# Tuning a nanobody against a BppU N-terminal domain-containing protein

Our starting design is a nanobody modelled against a BppU N-terminal domain-containing protein, or possibly just one domain of it. All structures and outcomes here come from prediction, not measurement, so real binding may differ.

Target: MDEVQLTKGDSLNFIFEIEETKQDLESCFFTCVKNKGDTNYAFIKSLNNGIKKVKTTGNSVIYSVRVAPEDTKNLDGTEYFAELKIKIDNDVFTPFQIILKFIDSIYKGVV

Starting nanobody: QVKLEESGGGLVQAGGSLRLSCAASGSTSGIFVMGWFRQAPGKEREFVADIQFLIDEPYYADSVKGRFTIYRDNYKNTVYLQMNSLKPEDTAVYYCNAQDSKRLLRYWGQGTQVTVSS

Structure prediction before any mutation:
């Protein structure tokens, strides 16, 4: 499982490609939880809410995912589990899972 | 594998303007997002602006909307931040950030100082 390190309040932007299909996704969710199996999401992204179709190339479709600074700024944990779930042709897939590790900013406030 | 080189910082009077630039070099083929964060002494690093290259879509922090404009050149490896109507609270080190959206790698520049005097 891939791992990404960031500071709370960072943005995270990535793309994914659905190959060998001409169909648009029925639904798509990028979900982040503190503990595996949680239903209380730290944040959730969906089509037209942080996930956008970018382009179609041959037999593939490219989507972009944006985790905004506001999604991560107020998180209280240091390690989170995120996954992409897609629905196409009535089937549900989980093509992508990552660990988000939040590290502290080196330069903390001084009053 | 990716190096970011910032320029354009300096000292300016309140109400003035500066333009920052950031050039990416090295293995840049997966870089589809570049932008700027800033950090003042005693504060956490905060988002300023970024631009997603594939959709040509800029995003701004509320504190800079209407005053700052992010854009890229035709070569896709350089972004600019036009900062207008500068205020003393814009004083910070400005860091360029680039994101390899295929490999999930994130890169930071060394920072450039912007100082806005009243």
């Amino acid at each position: 499982m891939d791992e990404v390190q960031l500071t709370k309040g960072d943005s995270l932007n990535f793309i994914f490609e659905i190959e060998e299909t001409k169909q648009d996704l029925e639904s798509c969710f990028f979900t982040c939880v503190k503990n595996k199996g949680d239903t209380n999401y730290a944040f959730i992204k969906s089509l037209n809410n942080g996930i956008k179709k970018v382009k179609t190339t041959g037999n593939s479709v490219i989507y972009s995912v944006r985790v905004a600074p506001e999604d991560t700024k107020n998180l209280d944990g240091t390690e989170y589990f995120a996954e992409l779930k897609i629905k196409i042709d009535n089937d549900v897939f989980t093509p992508f899972q990552i660990i988000l590790k939040f590290i502290d900013s080196i330069y903390k406030g001084v009053v | 594998q990716v190096k970011l080189e910032e320029s354009g910082g300096g000292l300016v009077q309140a109400g003035g303007s500066l333009r920052l630039s950031c050039a990416a070099s090295g293995s840049t083929s997966g870089i589809f997002v570049m932008g700027w964060f800033r950090q003042a002494p005693g504060k956490e690093r905060e988002f300023v602006a970024d631009i997603q290259f594939l959709i040509d879509e800029p995003y701004y922090a509320d504190s800079v909307k209407g005053r700052f404009t992010i854009y890229r050149d035709n070569y896709k490896n350089t972004v600019y931040l036009q900062m207008n109507s500068l205020k003393p609270e814009d004083t910070a080190v400005y860091y360029c950030n680039a994101q390899d959206s295929k490999r999930l790698l994130r890169y930071w520049g060394q920072g450039t100082q912007v100082t806005v005097s009243s």

Residues are numbered sequentially along each chain, not by an antibody scheme. The nanobody's CDR3 runs along the target's strand from Ser11 to Ile15. Its CDR2 faces target Lys52, Val54 and Arg66, while framework Phe37 and Arg45 meet target Asp10. Substitutions are always in the nanobody, and each design is compared with the parent sequence, the best so far.

1. On a budget that covers only improved binders, does F32D+E57Y+L104F qualify? Prediction: it doesn't; binding falls sharply. In the parent, CDR1's Phe32 rests on target Ile15, CDR2's Glu57 pairs with target Lys52, and CDR3's Leu104 lies against target Val4, Phe14 and Phe96. The variant has no reliable pose, and the three substitutions cannot be judged separately.

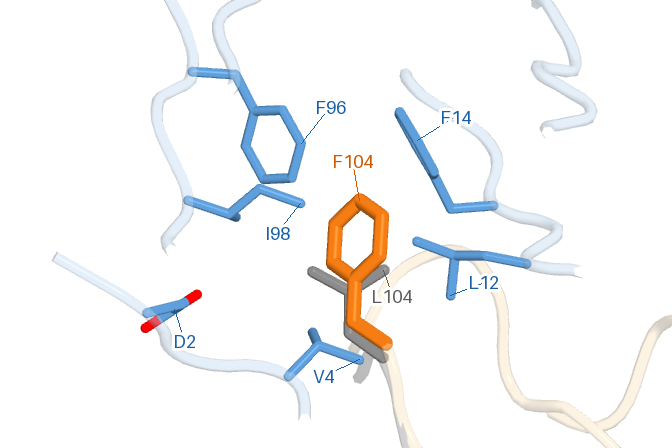
L104F overlaid on the parent's pose near target Val4, Phe14 and Phe96, with the old side chain gray, the new one orange and target residues blue. Only one of the repeated predictions is pictured each time, with dashes for its possible hydrogen bonds; a bond that most other predictions lack is treated as absent in the text.

2. In which direction does L54A push binding? Prediction: steeply downward. Leu54 in CDR2 spans target Ile15 and Val54, whereas alanine reaches only Val54. The smaller side chain probably leaves this hydrophobic surface poorly covered.

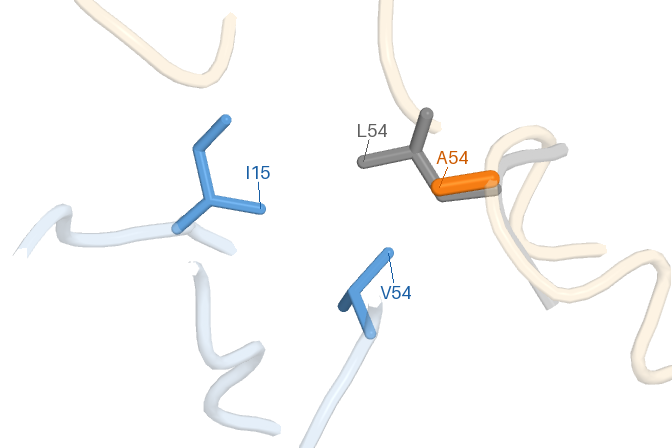
L54A with target Ile15 and Val54.

3. Is my colleague right that D50F+E57Y+R106F binds more poorly than the parent? Prediction: yes, far more poorly. Nanobody Asp50, Glu57 and Arg106 form salt bridges with target Arg66, Lys52 and Asp10, respectively. Neutral aromatic rings cannot replace those charges, which may be why no convincing complex emerges.

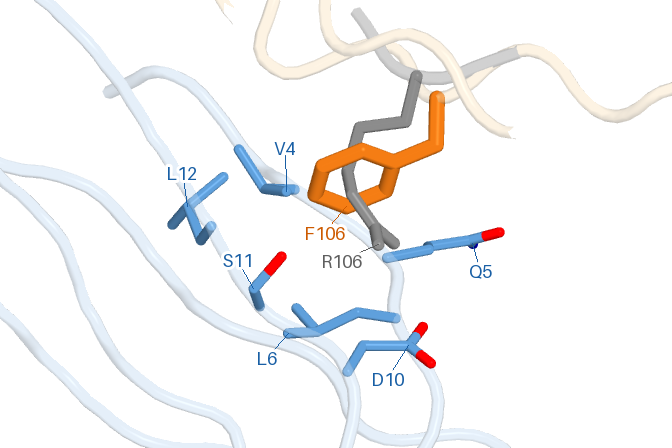
R106F overlaid on the parent's pose near target Gln5, Asp10 and Ser11.

4. Would you expect L104S to destabilise the complex? Prediction: yes, that is likely. Small, polar serine loses leucine's hold on target Val4, Phe14 and Phe96. Nanobody Arg103 gains a salt bridge with target Asp2 and a contact with Phe14, but apparently these cannot make up for the lost hydrophobic packing.

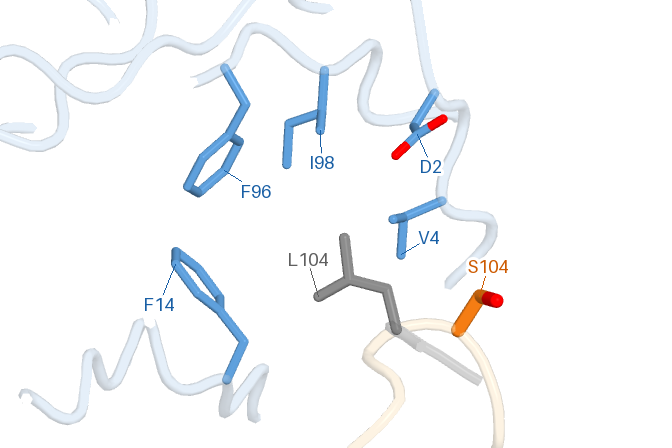
L104S with target Asp2, Val4, Phe14 and Phe96.

5. Will L104F alone let the nanobody engage the target more strongly? Prediction: yes, more strongly. Phenylalanine keeps leucine's partners and also reaches target Ile98, probably filling the hydrophobic patch better. Nanobody Arg106 meanwhile shifts its hydrogen bond from the backbone of target Ser11 to that of Gln5. L104F joins the parent sequence, and suspicion for design 1 falls on F32D, E57Y or both.

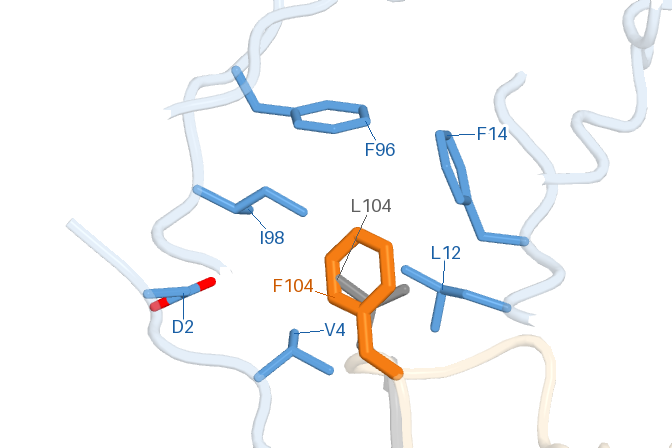
L104F with target Val4, Phe14, Phe96 and Ile98.

6. If only better binders get funded, does F32H+I55T+S101F make the cut? Prediction: no, binding drops heavily. Nanobody Phe32 now covers target Asn13, Phe14 and Ile15, while Ile55 touches target Val54 and Ser101 sits against target Ile15. The variant's placement is uncertain. Added polarity at 32 and 55, or crowding at 101, could be responsible.

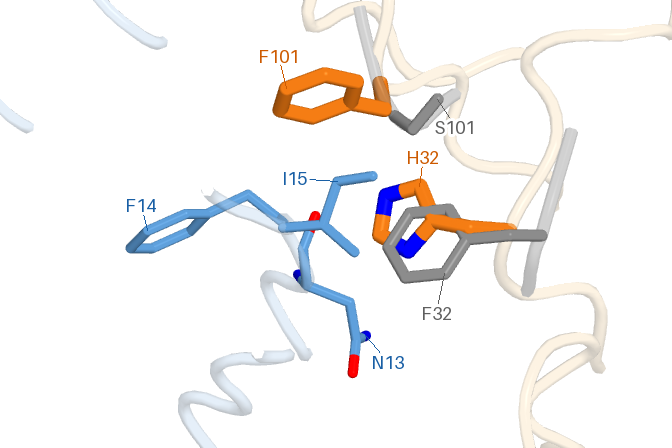
F32H and S101F overlaid on the parent's pose near target Asn13, Phe14 and Ile15.

7. Which way does D50S move binding? Prediction: a long way down. Asp50 in CDR2 hydrogen-bonds to target Ser11 and pairs with target Arg66. Serine is shorter and uncharged, and with it the nanobody finds no dependable pose. That suggests the acidic group is an anchor.

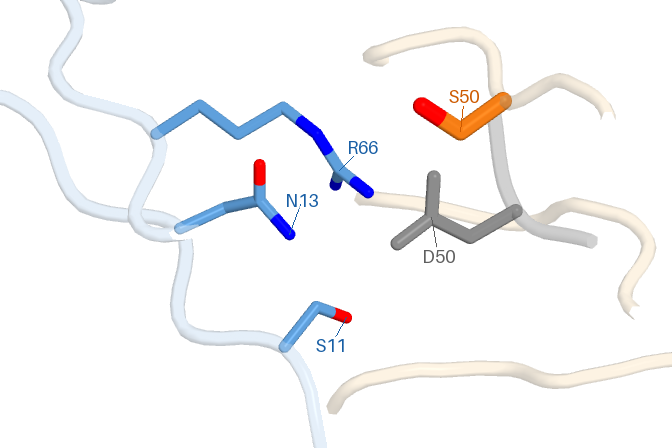
D50S with target Ser11, Asn13 and Arg66.

8. A colleague thinks Q99D binds more weakly than the parent; is that true? Prediction: yes, much more weakly. Gln99 in CDR3 hydrogen-bonds to the side chains and backbone of target Ser11 and Asn13. Aspartate has less reach and no side-chain hydrogen to donate, which may explain why the complex no longer models convincingly.

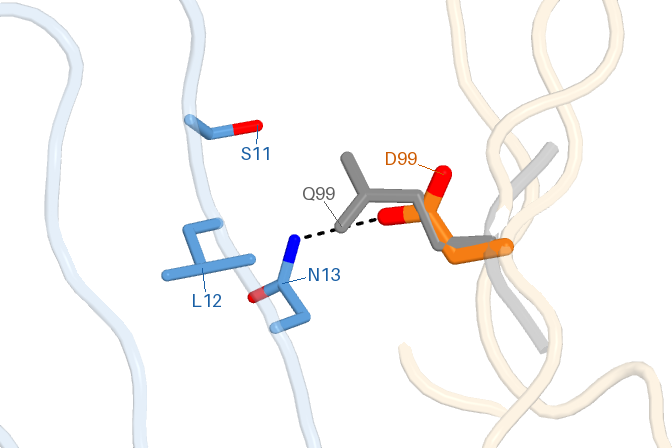
Q99D with target Ser11, Leu12 and Asn13.

9. Is D50T+L54W+D100P likely to destabilise the complex? Prediction: yes, severely. Threonine removes the charge facing target Arg66, tryptophan adds bulk beside target Val54, and proline constrains CDR3 at a position with no lasting target contact. No trustworthy pose results. Design 7 hints that losing the acid could suffice, so the other substitutions remain unjudged.

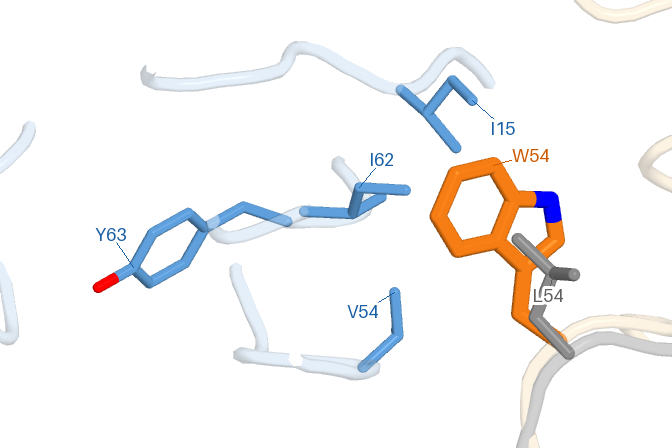
L54W overlaid on the parent's pose near target Ile15, Val54, Ile62 and Tyr63.

10. Will E57Q+Y59H+R106K strengthen the grip on the target? Prediction: no, it becomes far weaker. In the parent, Glu57 pairs with target Lys52, Tyr59 leans on target Arg66, and Arg106 engages target Asp10 and Gln5. The replacements look mild, but they remove a charge, shrink a ring and swap out a guanidinium group. The pose becomes doubtful, with no single cause isolated.

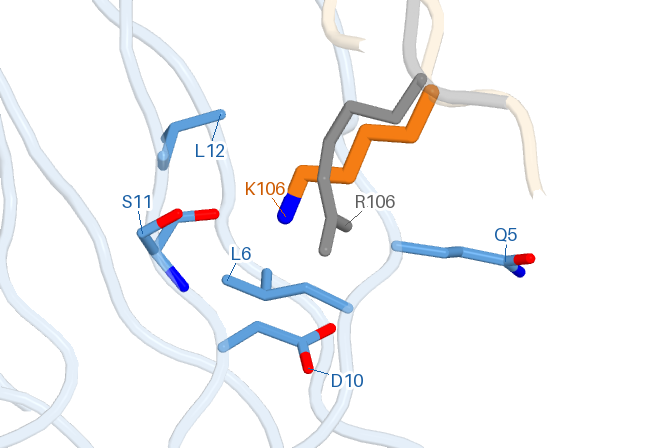
R106K overlaid on the parent's pose near target Gln5, Asp10 and Ser11.

11. With money only for gains in binding, does Q99L qualify? Prediction: it doesn't; binding plunges. Leucine's side chain cannot make glutamine's hydrogen bonds to target Ser11 and Asn13, and no clear binding mode appears. Together with design 8, this suggests the site needs both glutamine's length and its amide.

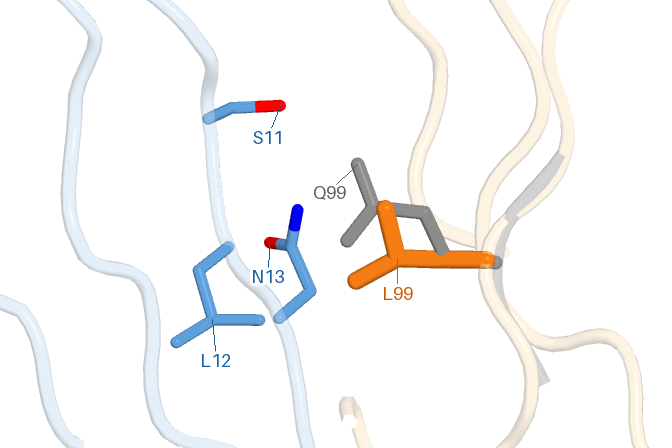
Q99L overlaid on the parent's pose near target Ser11, Leu12 and Asn13.

12. In which direction does Q52N push binding? Prediction: upward. In the current parent, Gln52 of CDR2 hydrogen-bonds to target Ser64, and asparagine keeps that bond. Nanobody Ile55 and Glu57 also gain close contact with target Lys52, so the shorter amide may let the loop settle more snugly. Q52N is carried forward.

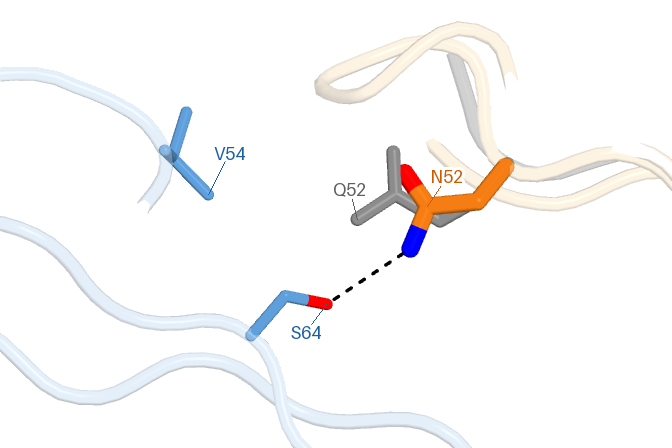
Q52N with target Val54 and Ser64.

13. Does D50I+I55Y+E57I bind more poorly than the parent, as my colleague believes? Prediction: yes, by a wide margin. The acids facing target Arg66 and Lys52 both become hydrocarbon, and a bulky ring replaces the isoleucine lying against target Lys52 and Val54. The nanobody cannot be placed reliably, plausibly because both salt bridges are gone.

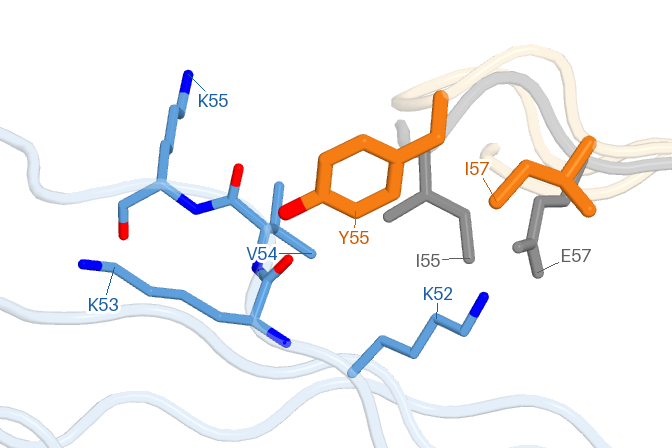
I55Y and E57I overlaid on the parent's pose near target Lys52, Lys53 and Val54.

14. Should we expect D50E+I55K+E57M to destabilise the complex? Prediction: yes, greatly. Position 50 stays acidic, but methionine cannot form the salt bridge to target Lys52, and the new Lys55 brings a like charge near that same residue. Repulsion is conceivable, though without a credible pose it remains a guess.

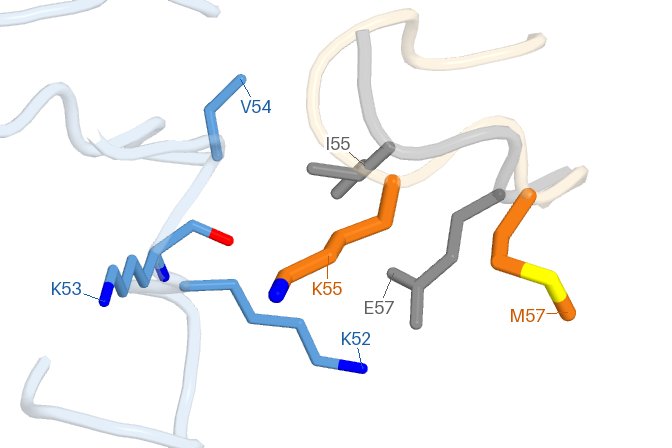
I55K and E57M overlaid on the parent's pose near target Lys52, Lys53 and Val54.

15. Will N52L help the nanobody engage the target? Prediction: no, it binds far less strongly. Leucine gives up the hydrogen bond to target Ser64 and only grazes that residue and Val54. Nanobody Ile55 also loses touch with target Lys52. A compact polar side chain seems to suit position 52 better.

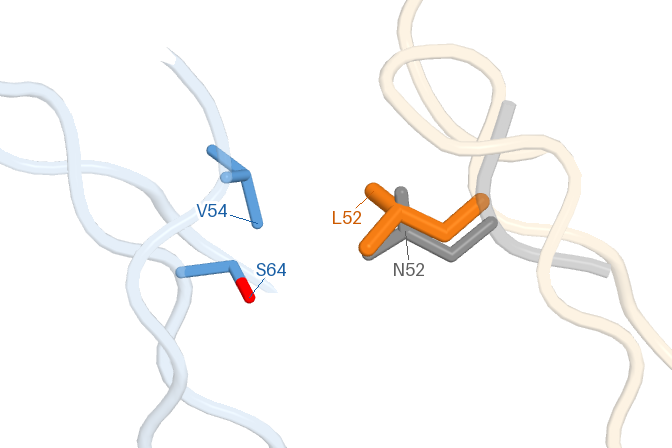
N52L with target Val54 and Ser64.

16. Does D50E+R103A+F104W earn a place in a budget reserved for improvements? Prediction: it does; binding goes up. Glu50 keeps its links to target Ser11 and Arg66 and adds a hydrogen bond to Asn13. Trp104 retains phenylalanine's partners and extends to target Leu12. Position 103 has no stable target contact before or after. Nanobody Gln99 loses its bond to the Ser11 backbone, and Arg106 lies less closely against target Asp10. Longer reach at 50 and 104 may help, but the credit cannot be divided. All three substitutions are kept.

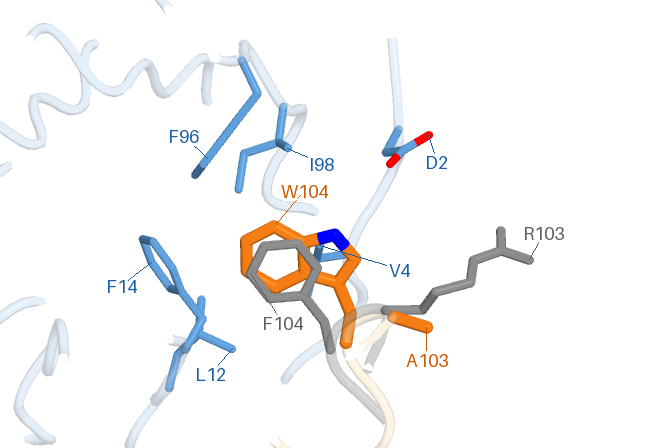
F104W and R103A with target Val4, Leu12, Phe14, Phe96 and Ile98.

Design 16 is the best overall, carrying D50E+Q52N+R103A+L104W relative to the start. It is predicted to bind far better than the starting nanobody, with a confidently modelled interface.

Final nanobody: QVKLEESGGGLVQAGGSLRLSCAASGSTSGIFVMGWFRQAPGKEREFVAEINFLIDEPYYADSVKGRFTIYRDNYKNTVYLQMNSLKPEDTAVYYCNAQDSKAWLRYWGQGTQVTVSS

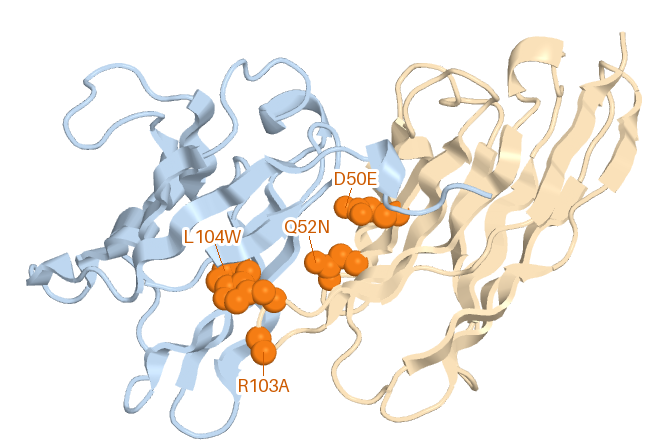
The final complex, with the target pale blue, the nanobody pale orange and the side chains that differ from the start as orange spheres.

So what does this target want? The predictions favor a large aromatic at nanobody position 104, covering target Val4, Leu12, Phe14, Phe96 and Ile98. They favor an acid at 50 facing target Arg66, glutamine at 99 bonding to target Ser11 and Asn13, asparagine at 52 beside target Ser64, and leucine at 54 against target Val54. Nanobody Phe32, Ile55, Glu57, Tyr59, Ser101 and Arg106 also look worth keeping, though they were only changed in combinations. The changes to avoid, on these predictions, are shrinking the hydrophobic side chains at 54 and 104, removing the charge at 50, swapping either amide at 52 or 99 for leucine, and putting aspartate at 99.